Interviewer: What is the target, and where does the binder sit?

Designer: It is a DNA ligase D 3'-phosphoesterase domain-containing protein from a Candidatus Aenigmatarchaeota archaeon, possibly just one domain. A helical, 92-residue minibinder lies across its strands and their neighboring loops. Structures and binding effects here are all computed, never measured.

Interviewer: The target sequence is: MPEKKKIFVVHDHRSKQHHFDFRLQWKGSLKSWAIPKKIDPKNLTSRKLAIPTENHPLSYASFQGTIQEGYGKGTVKIWDSGEWEPISLKENKWVFTLKGKRLKGTFVLVRFPAGWLFFKKKS

The binder starts as: SEEALAALYEEIKALFEDPDVGEYVVFILRNIGSDDPRVRENIYPYLEGMGIDPSEYLAVAESGDPEAIRRLARRIYRYVLEALAEFDRELQ

Predicted structure:
Amino acid sequence: MPEKKKIFVVHDHRSKQHHFDFRLQWKGSLKSWAIPKKIDPKNLTSRKLAIPTENHPLSYASFQGTIQEGYGKGTVKIWDSGEWEPISLKENKWVFTLKGKRLKGTFVLVRFPAGWLFFKKKS
Amino acid sequence: SEEALAALYEEIKALFEDPDVGEYVVFILRNIGSDDPRVRENIYPYLEGMGIDPSEYLAVAESGDPEAIRRLARRIYRYVLEALAEFDRELQ
């Protein structure tokens, strides 16, 4: 099934606002959320505050390097990448699997009054 | 200056007991001050959802007044902390 292979990437973005960018391939682009706290692979079930950001072209998934100018000036490194598959996608709640090197299992992105929350479901 | 603003944000984070929420507050504050209108406009719905009107957050972004920034930071912090507590109760 061609529709089963979708990529995700997590960028570690060291700028004036050090943050992680969590990106899911969806409908031809990278749907993205900024996570201001470092993602700790030893504690994935705690909820992490997230803010949706602009979509990026799919080619950005392989990007690593230095952004020379502007708001995002700094370094970008791939922190994790792999395949993802949707389980349930509703306007304010996305449940999906990740098959990354670090992020593995079932994850949730859910809207709450002050933004979004990202976390791994307990198995 | 950028150095002064960075120092202010470190001071603000140090005032807050929850460092994860503190990082989020500073992230919001830096987005309000961004030169990129797409970055600024992306954060507006969340601020307005917290009861912070455009007249408030734009004035703070333009003033550079450290006390106004601290007051806004505390408002955002309290709201986020309360919203997380509500979310945690509903998750139970």
């Amino acid at each position: 099934m061609p529709e089963k292979k979708k990529i995700f990437v997590v960028h570690d973005h060291r700028s004036k606002q050090h943050h992680f960018d969590f990106r899911l391939q969806w409908k031809g682009s990278l749907k993205s959320w900024a996570i201001p706290k470092k993602i700790d692979p030893k504690n994935l079930t705690s909820r992490k505050l997230a803010i949706p950001t602009e979509n990026h072209p799919l080619s950005y998934a392989s990007f690593q390097g230095t952004i020379q100018e502007g708001y995002g000036k700094g370094t970008v490194k791939i922190w994790d990448s792999g395949e993802w598959e949707p389980i349930s996608l509703k306007e304010n709640k996305w449940v999906f699997t990740l098959k990354g090197k670090r992020l593995k299992g079932t994850f949730v992105l859910v809207r709450f009054p002050a933004g979004w929350l990202f976390f791994k479901k307990k198995s | 200056s950028e150095e002064a603003l960075a120092a202010l944000y470190e001071e603000i984070k140090a005032l807050f007991e929850d460092p994860d929420v503190g990082e989020y507050v500073v992230f919001i504050l830096r987005n309000i001050g961004s030169d990129d209108p797409r970055v600024r406009e992306n954060i507006y719905p969340y601020l307005e959802g917290m009861g912070i009107d455009p007249s408030e957050y734009l004035a703070v972004a333009e003033s550079g007044d450290p006390e106004a920034i601290r007051r806004l930071a505390r408002r955002i912090y309290r709201y986020v902390l309360e919203a997380l507590a509500e979310f945690d109760r509903e998750l139970q």

What does V26A do in the binder's helix 2?

Designer: The valine only grazes target Q17, yet the design ranks lower. Alanine grazes it too, so the contacts don't explain the loss.

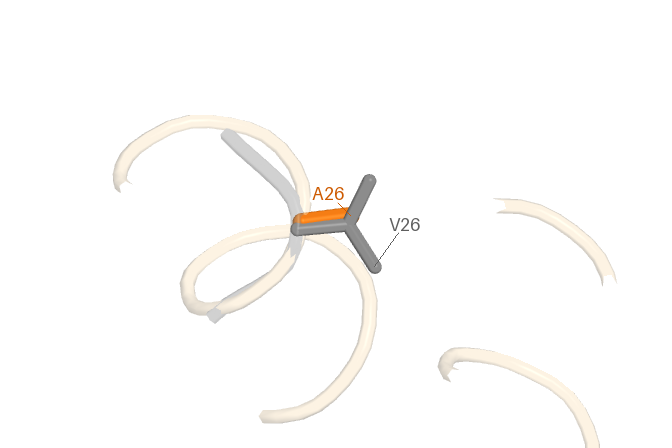
V26A, with no target residue near enough to draw; close-ups show old side chains in gray, new ones in orange and target residues in blue. In every panel, a dashed line is a polar contact in that particular model; the text follows the consensus of the predictions, so the two can differ.

Interviewer: And Y79F, in helix 5?

Designer: The tyrosine rests on target P113 and A114. Predicted affinity holds steady. Phenylalanine keeps both contacts, suggesting the hydroxyl is dispensable. The baseline, our best design so far, changes only for a gain, so tyrosine stays.

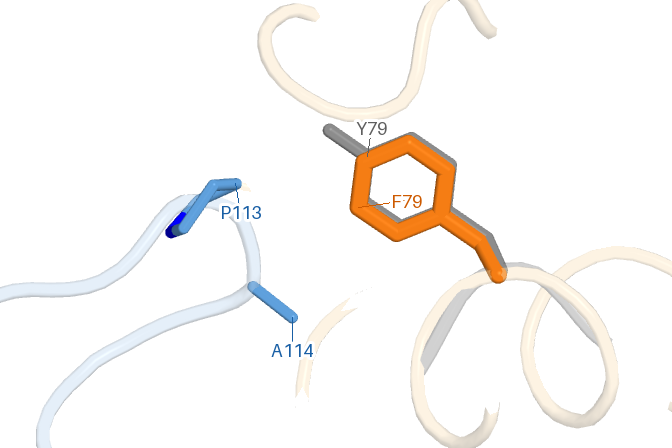
Y79F beside target P113 and A114.

Interviewer: What about L84N, on the same helix?

Designer: The leucine nestles among target R47, L49, F112 and L117. Predicted affinity falls sharply. Asparagine hardly reaches them, and a polar amide probably suits this largely greasy patch poorly.

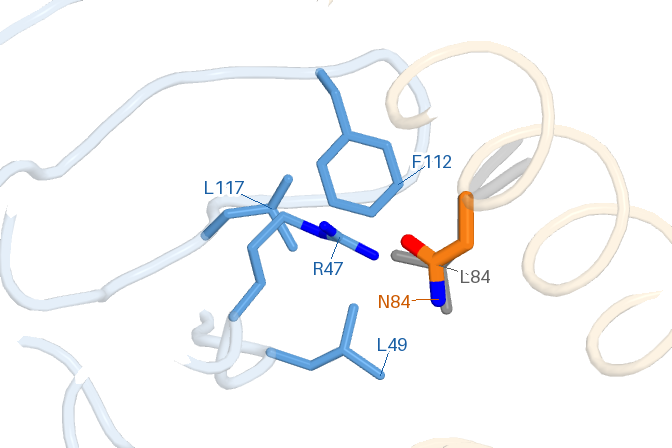
L84N with target R47, L49, F112 and L117.

Interviewer: Suppose E23D comes with N42S and P45E in helix 3?

Designer: Binder E23 brushes target P36, N42 hydrogen-bonds to the backbone of target P52, and P45 has no lasting contact. This design ranks higher and becomes the baseline. D23 forms a salt bridge with target K37 and a backbone hydrogen bond to Q17, while E45 pairs with target R111. S42 gives up the bond to P52. Matching the target's positive charges may help, but no swap can be credited alone.

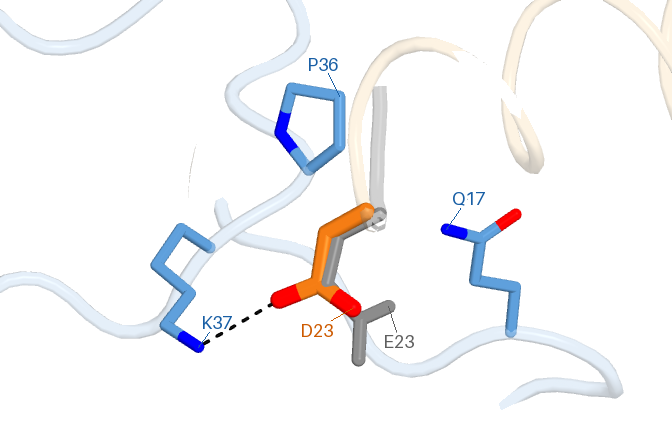
E23D near target Q17, P36 and K37.

Interviewer: How about the loop swaps G33N and S34N, with D88G in helix 5?

Designer: G33 makes a backbone hydrogen bond to target Y71, S34 leans on that tyrosine, and D88 pairs with target R47. The ranking hardly moves. N34 still meets Y71, but the hydrogen bond and salt bridge go. A new backbone bond from binder L84 to R47 may compensate.

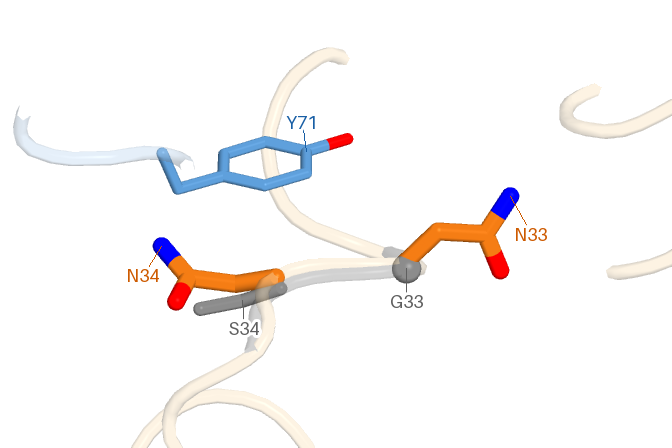
S34N and G33N beside target Y71.

Interviewer: And D20E, D23E and Y46I together?

Designer: Both helix 2 aspartates pair with target K37, and D23 also bonds to Q17. Y46, in helix 3, covers target A114 and G115. Predicted affinity is about the same. E20 pairs with target K48 instead, E23 bonds to Q17, and isoleucine covers the same loop residues. Similar chemistry seems to offer equivalent contacts.

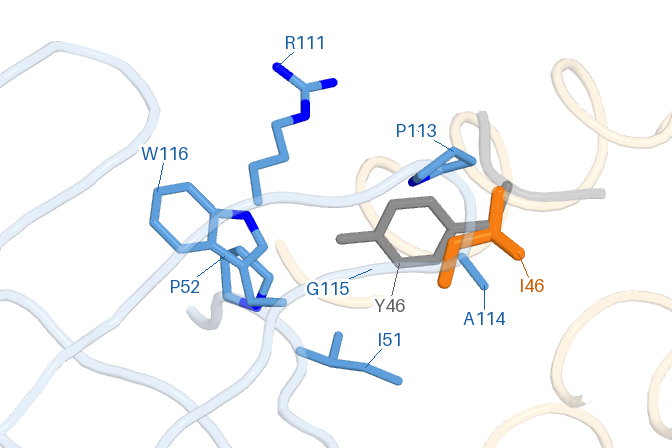
Y46I amid target I51, P52, R111 and P113 through W116.

Interviewer: What happens with E2D, R30A and F87A?

Designer: E2, in helix 1, touches target K16, and R30, in helix 2, touches Q17. F87, in helix 5, lies over target V110, F112 and L117. The design ranks level with the baseline. D2 forms a salt bridge with K16, A30 still meets Q17, and A87 keeps only F112. New packing, including binder L91 against target F119, may offset the missing ring.

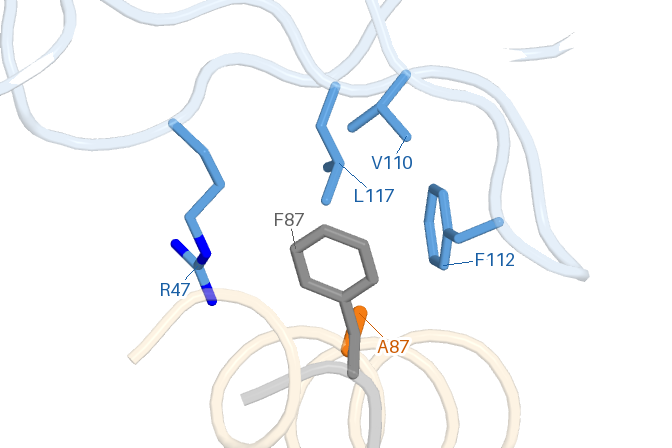
F87A with target R47, V110, F112 and L117.

Interviewer: And D20E by itself?

Designer: The aspartate has its salt bridge to target K37. There is no real change in predicted affinity. The longer glutamate reaches target K48 and the backbone of L49, apparently trading one lysine partner for another at little cost.

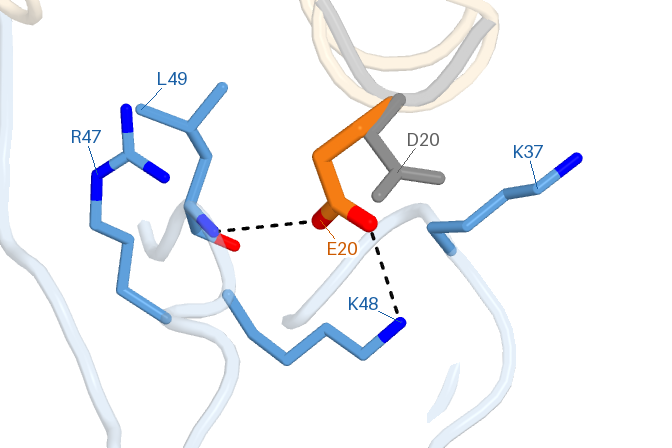
D20E near target K37, R47, K48 and L49.

Interviewer: What of S42N, E45R and A83Q?

Designer: S42 skims target I51 and P52, E45 pairs with target R111, and A83, in helix 5, sits against target F112. The ranking is much the same. N42 regains its bond to the P52 backbone, R45 puts a like charge beside R111, and Q83 extends to target P113 and A114. Effects may cancel, but the salt bridge at 45 looks nonessential.

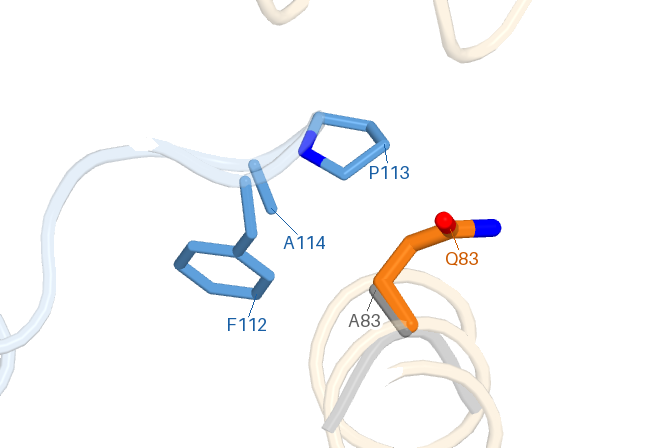
A83Q beside target F112, P113 and A114.

Interviewer: How do F27L, R30G and Y79L fare?

Designer: F27, in helix 2, lies against target Q17, A34, P36 and I51, with a backbone bond to Q17. R30 also touches Q17, and Y79 touches target A114. Predicted affinity falls. L27 and G30 both lose Q17, and L79 finds no stable partner. Leucine may lack the reach of the rings, though glycine could also loosen the helix.

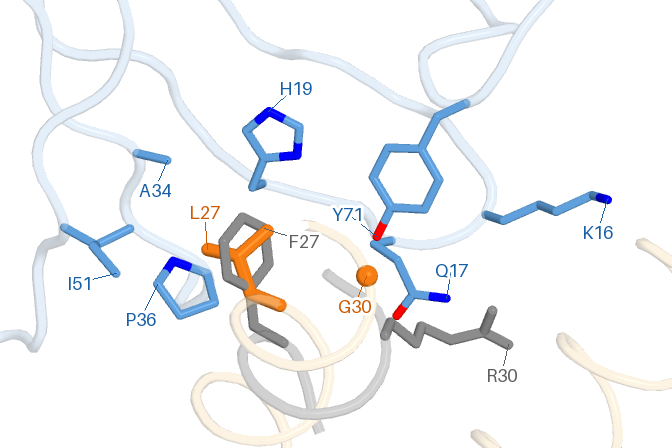
F27L and R30G with target K16, Q17, H19, A34, P36, I51 and Y71.

Interviewer: And Y24L with V26L and S42N?

Designer: Y24, in helix 2, packs against target P36, L49 and I51 and hydrogen-bonds to the A114 backbone. V26 and S42 touch the target only lightly. This one ranks far lower. L24 loses P36 and the hydrogen bond, L26 still only grazes target Q17, and N42 meets target P52. Losing the tyrosine is the likeliest cause, though it isn't isolated.

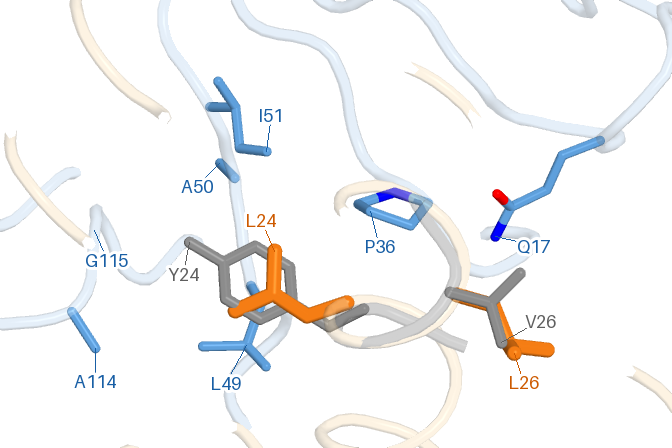
Y24L and V26L with target Q17, P36, L49, A50, I51, A114 and G115.

Interviewer: What about D20P, F27H and S42N?

Designer: D20 pairs with target K37, F27 spans target Q17, A34, P36 and I51, and S42 skims I51 and P52. The fall in predicted affinity is large. Proline cannot form the salt bridge, H27 makes only faint contact, and N42 just brushes P52. A polar ring may suit the mostly nonpolar surface badly, but proline could share the blame.

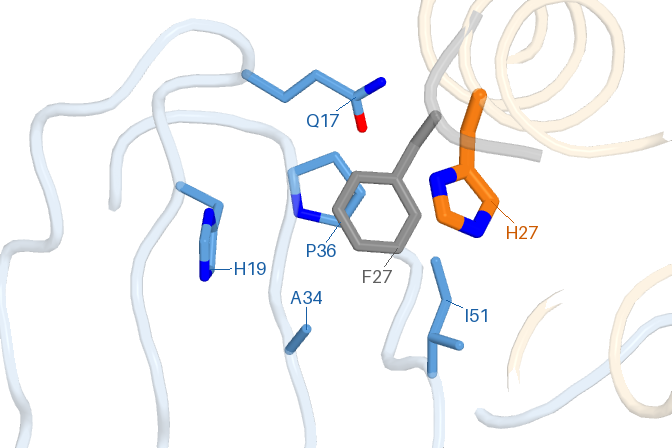
F27H among target Q17, H19, A34, P36 and I51.

Interviewer: And A83Q alone?

Designer: The alanine sits against target F112. The design ranks lower. Glutamine again adds target P113 and A114, but binder D20 loses its salt bridge and other contacts shift. The larger side chain may nudge the binder out of place, a cost that its earlier companion swaps perhaps masked.

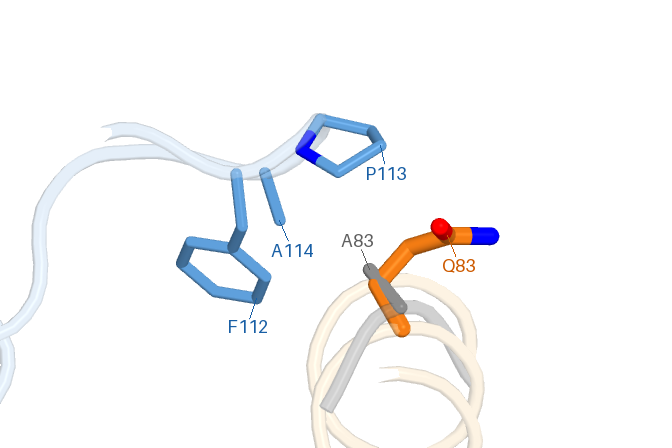
A83Q with target F112, P113 and A114.

Interviewer: What does D35P do in the binder's loop?

Designer: The aspartate lies against target Y71 and bonds to its backbone. Predicted affinity is essentially unchanged. Proline keeps the packing without the bond, which suggests that bond adds little.

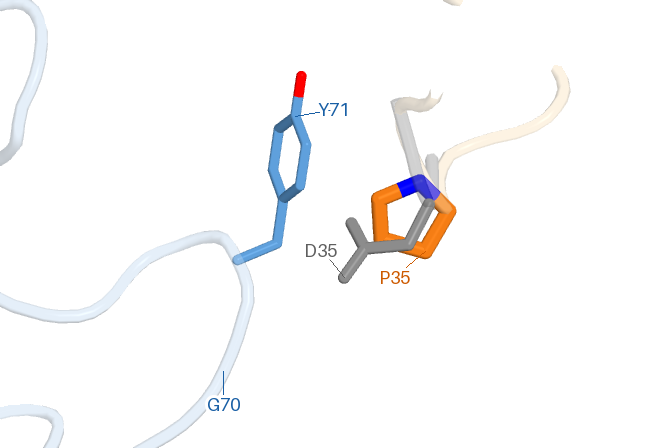
D35P beside target G70 and Y71.

Interviewer: How about I28N, P37L and Y46D?

Designer: I28, in helix 2, grazes target I51. In helix 3, P37 touches target E54, and Y46 covers target A114 and G115. Predicted affinity falls steeply. N28 bonds to the A114 backbone and D46 pairs with target R111, while L37 loses contact. The new polar links plausibly fail to repay the lost nonpolar packing.

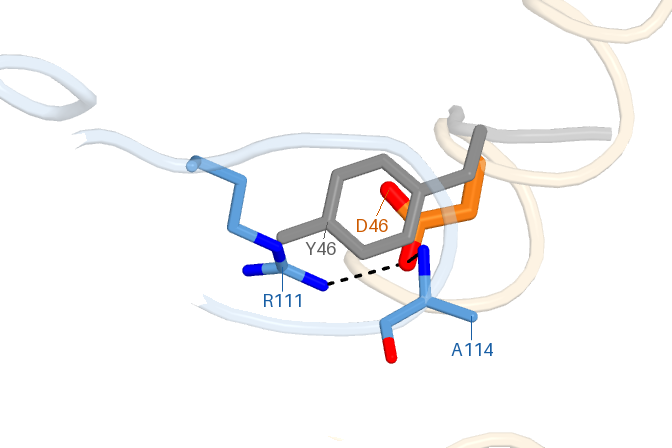
Y46D near target R111 and A114, with the old binder laid onto the new pose.

Interviewer: And P19Y, Y46L and L84E?

Designer: P19, in helix 2, brushes target K37, Y46 covers target A114 and G115, and L84 rests on target F112 and L117. The design ranks below the baseline. Y19 has no lasting contact, L46 keeps only A114, and E84 keeps only F112. As with asparagine, a polar group at 84 probably fits poorly, although the other swaps may contribute.

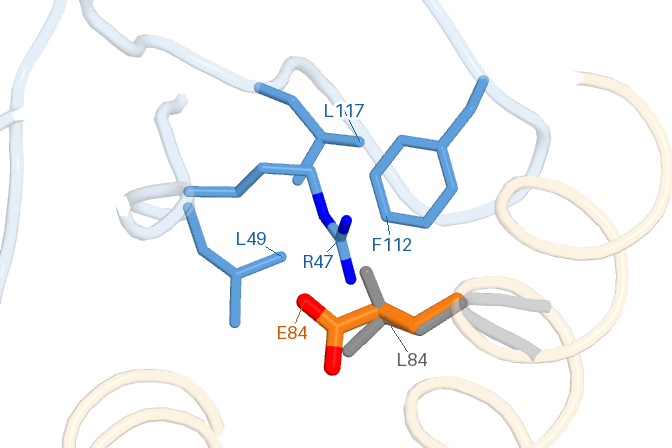
L84E with target R47, L49, F112 and L117.

Interviewer: What about R38T, in helix 3?

Designer: The arginine lies along target P52, T53 and E54, with its charge close to target K31. Predicted affinity rises, and this becomes the baseline. Threonine keeps that packing, and binder Y46 gains contact with target R111. Relief of the repulsion from K31 is a likely reason.

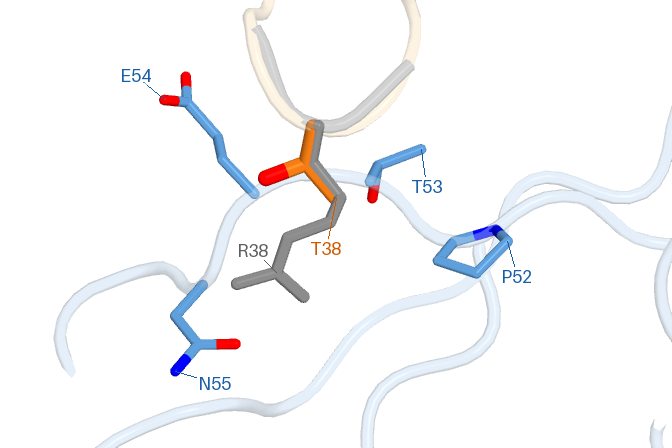
R38T beside target P52, T53, E54 and N55.

Interviewer: Which design is best overall?

Designer: That one, which ranks above the start and has a confidently modelled interface. It carries E23D, R38T, N42S and P45E: SEEALAALYEEIKALFEDPDVGDYVVFILRNIGSDDPTVRESIYEYLEGMGIDPSEYLAVAESGDPEAIRRLARRIYRYVLEALAEFDRELQ

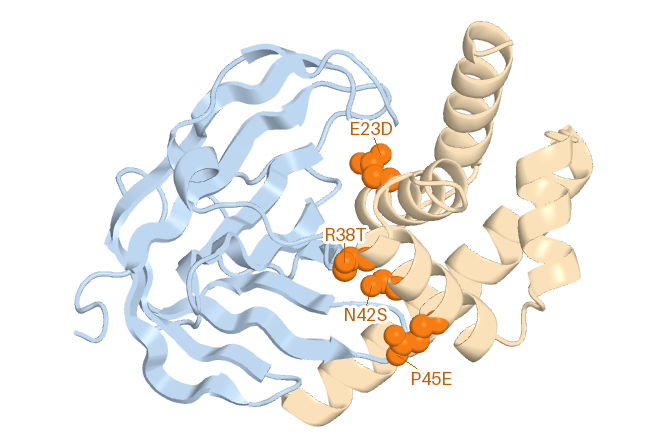
The final complex, with the target in pale blue, the binder in pale orange and side chains that differ from the start as orange spheres.

Interviewer: So what does this target want from a binder?

Designer: The predictions favor a nonpolar center. The clearest case is leucine at binder position 84, against target L49, F112 and L117. Binder Y24 and F27 appear to anchor the surface around target P36 and I51, though that evidence comes from combined swaps. Position 46 seems to suit a bulky hydrophobe and 79 an aromatic ring, both against the loop carrying target A114. Alanine is preferred to glutamine at 83, and valine to alanine at 26.

Around that center, the predictions favor acids at binder positions 20 and 23 near target K37, and a small, neutral threonine at 38. E45 pairs with target R111, but looks replaceable, as does much of the binder's loop beside target Y71. Avoid polar side chains on the nonpolar patches, added bulk at 83 and a positive charge near target K31.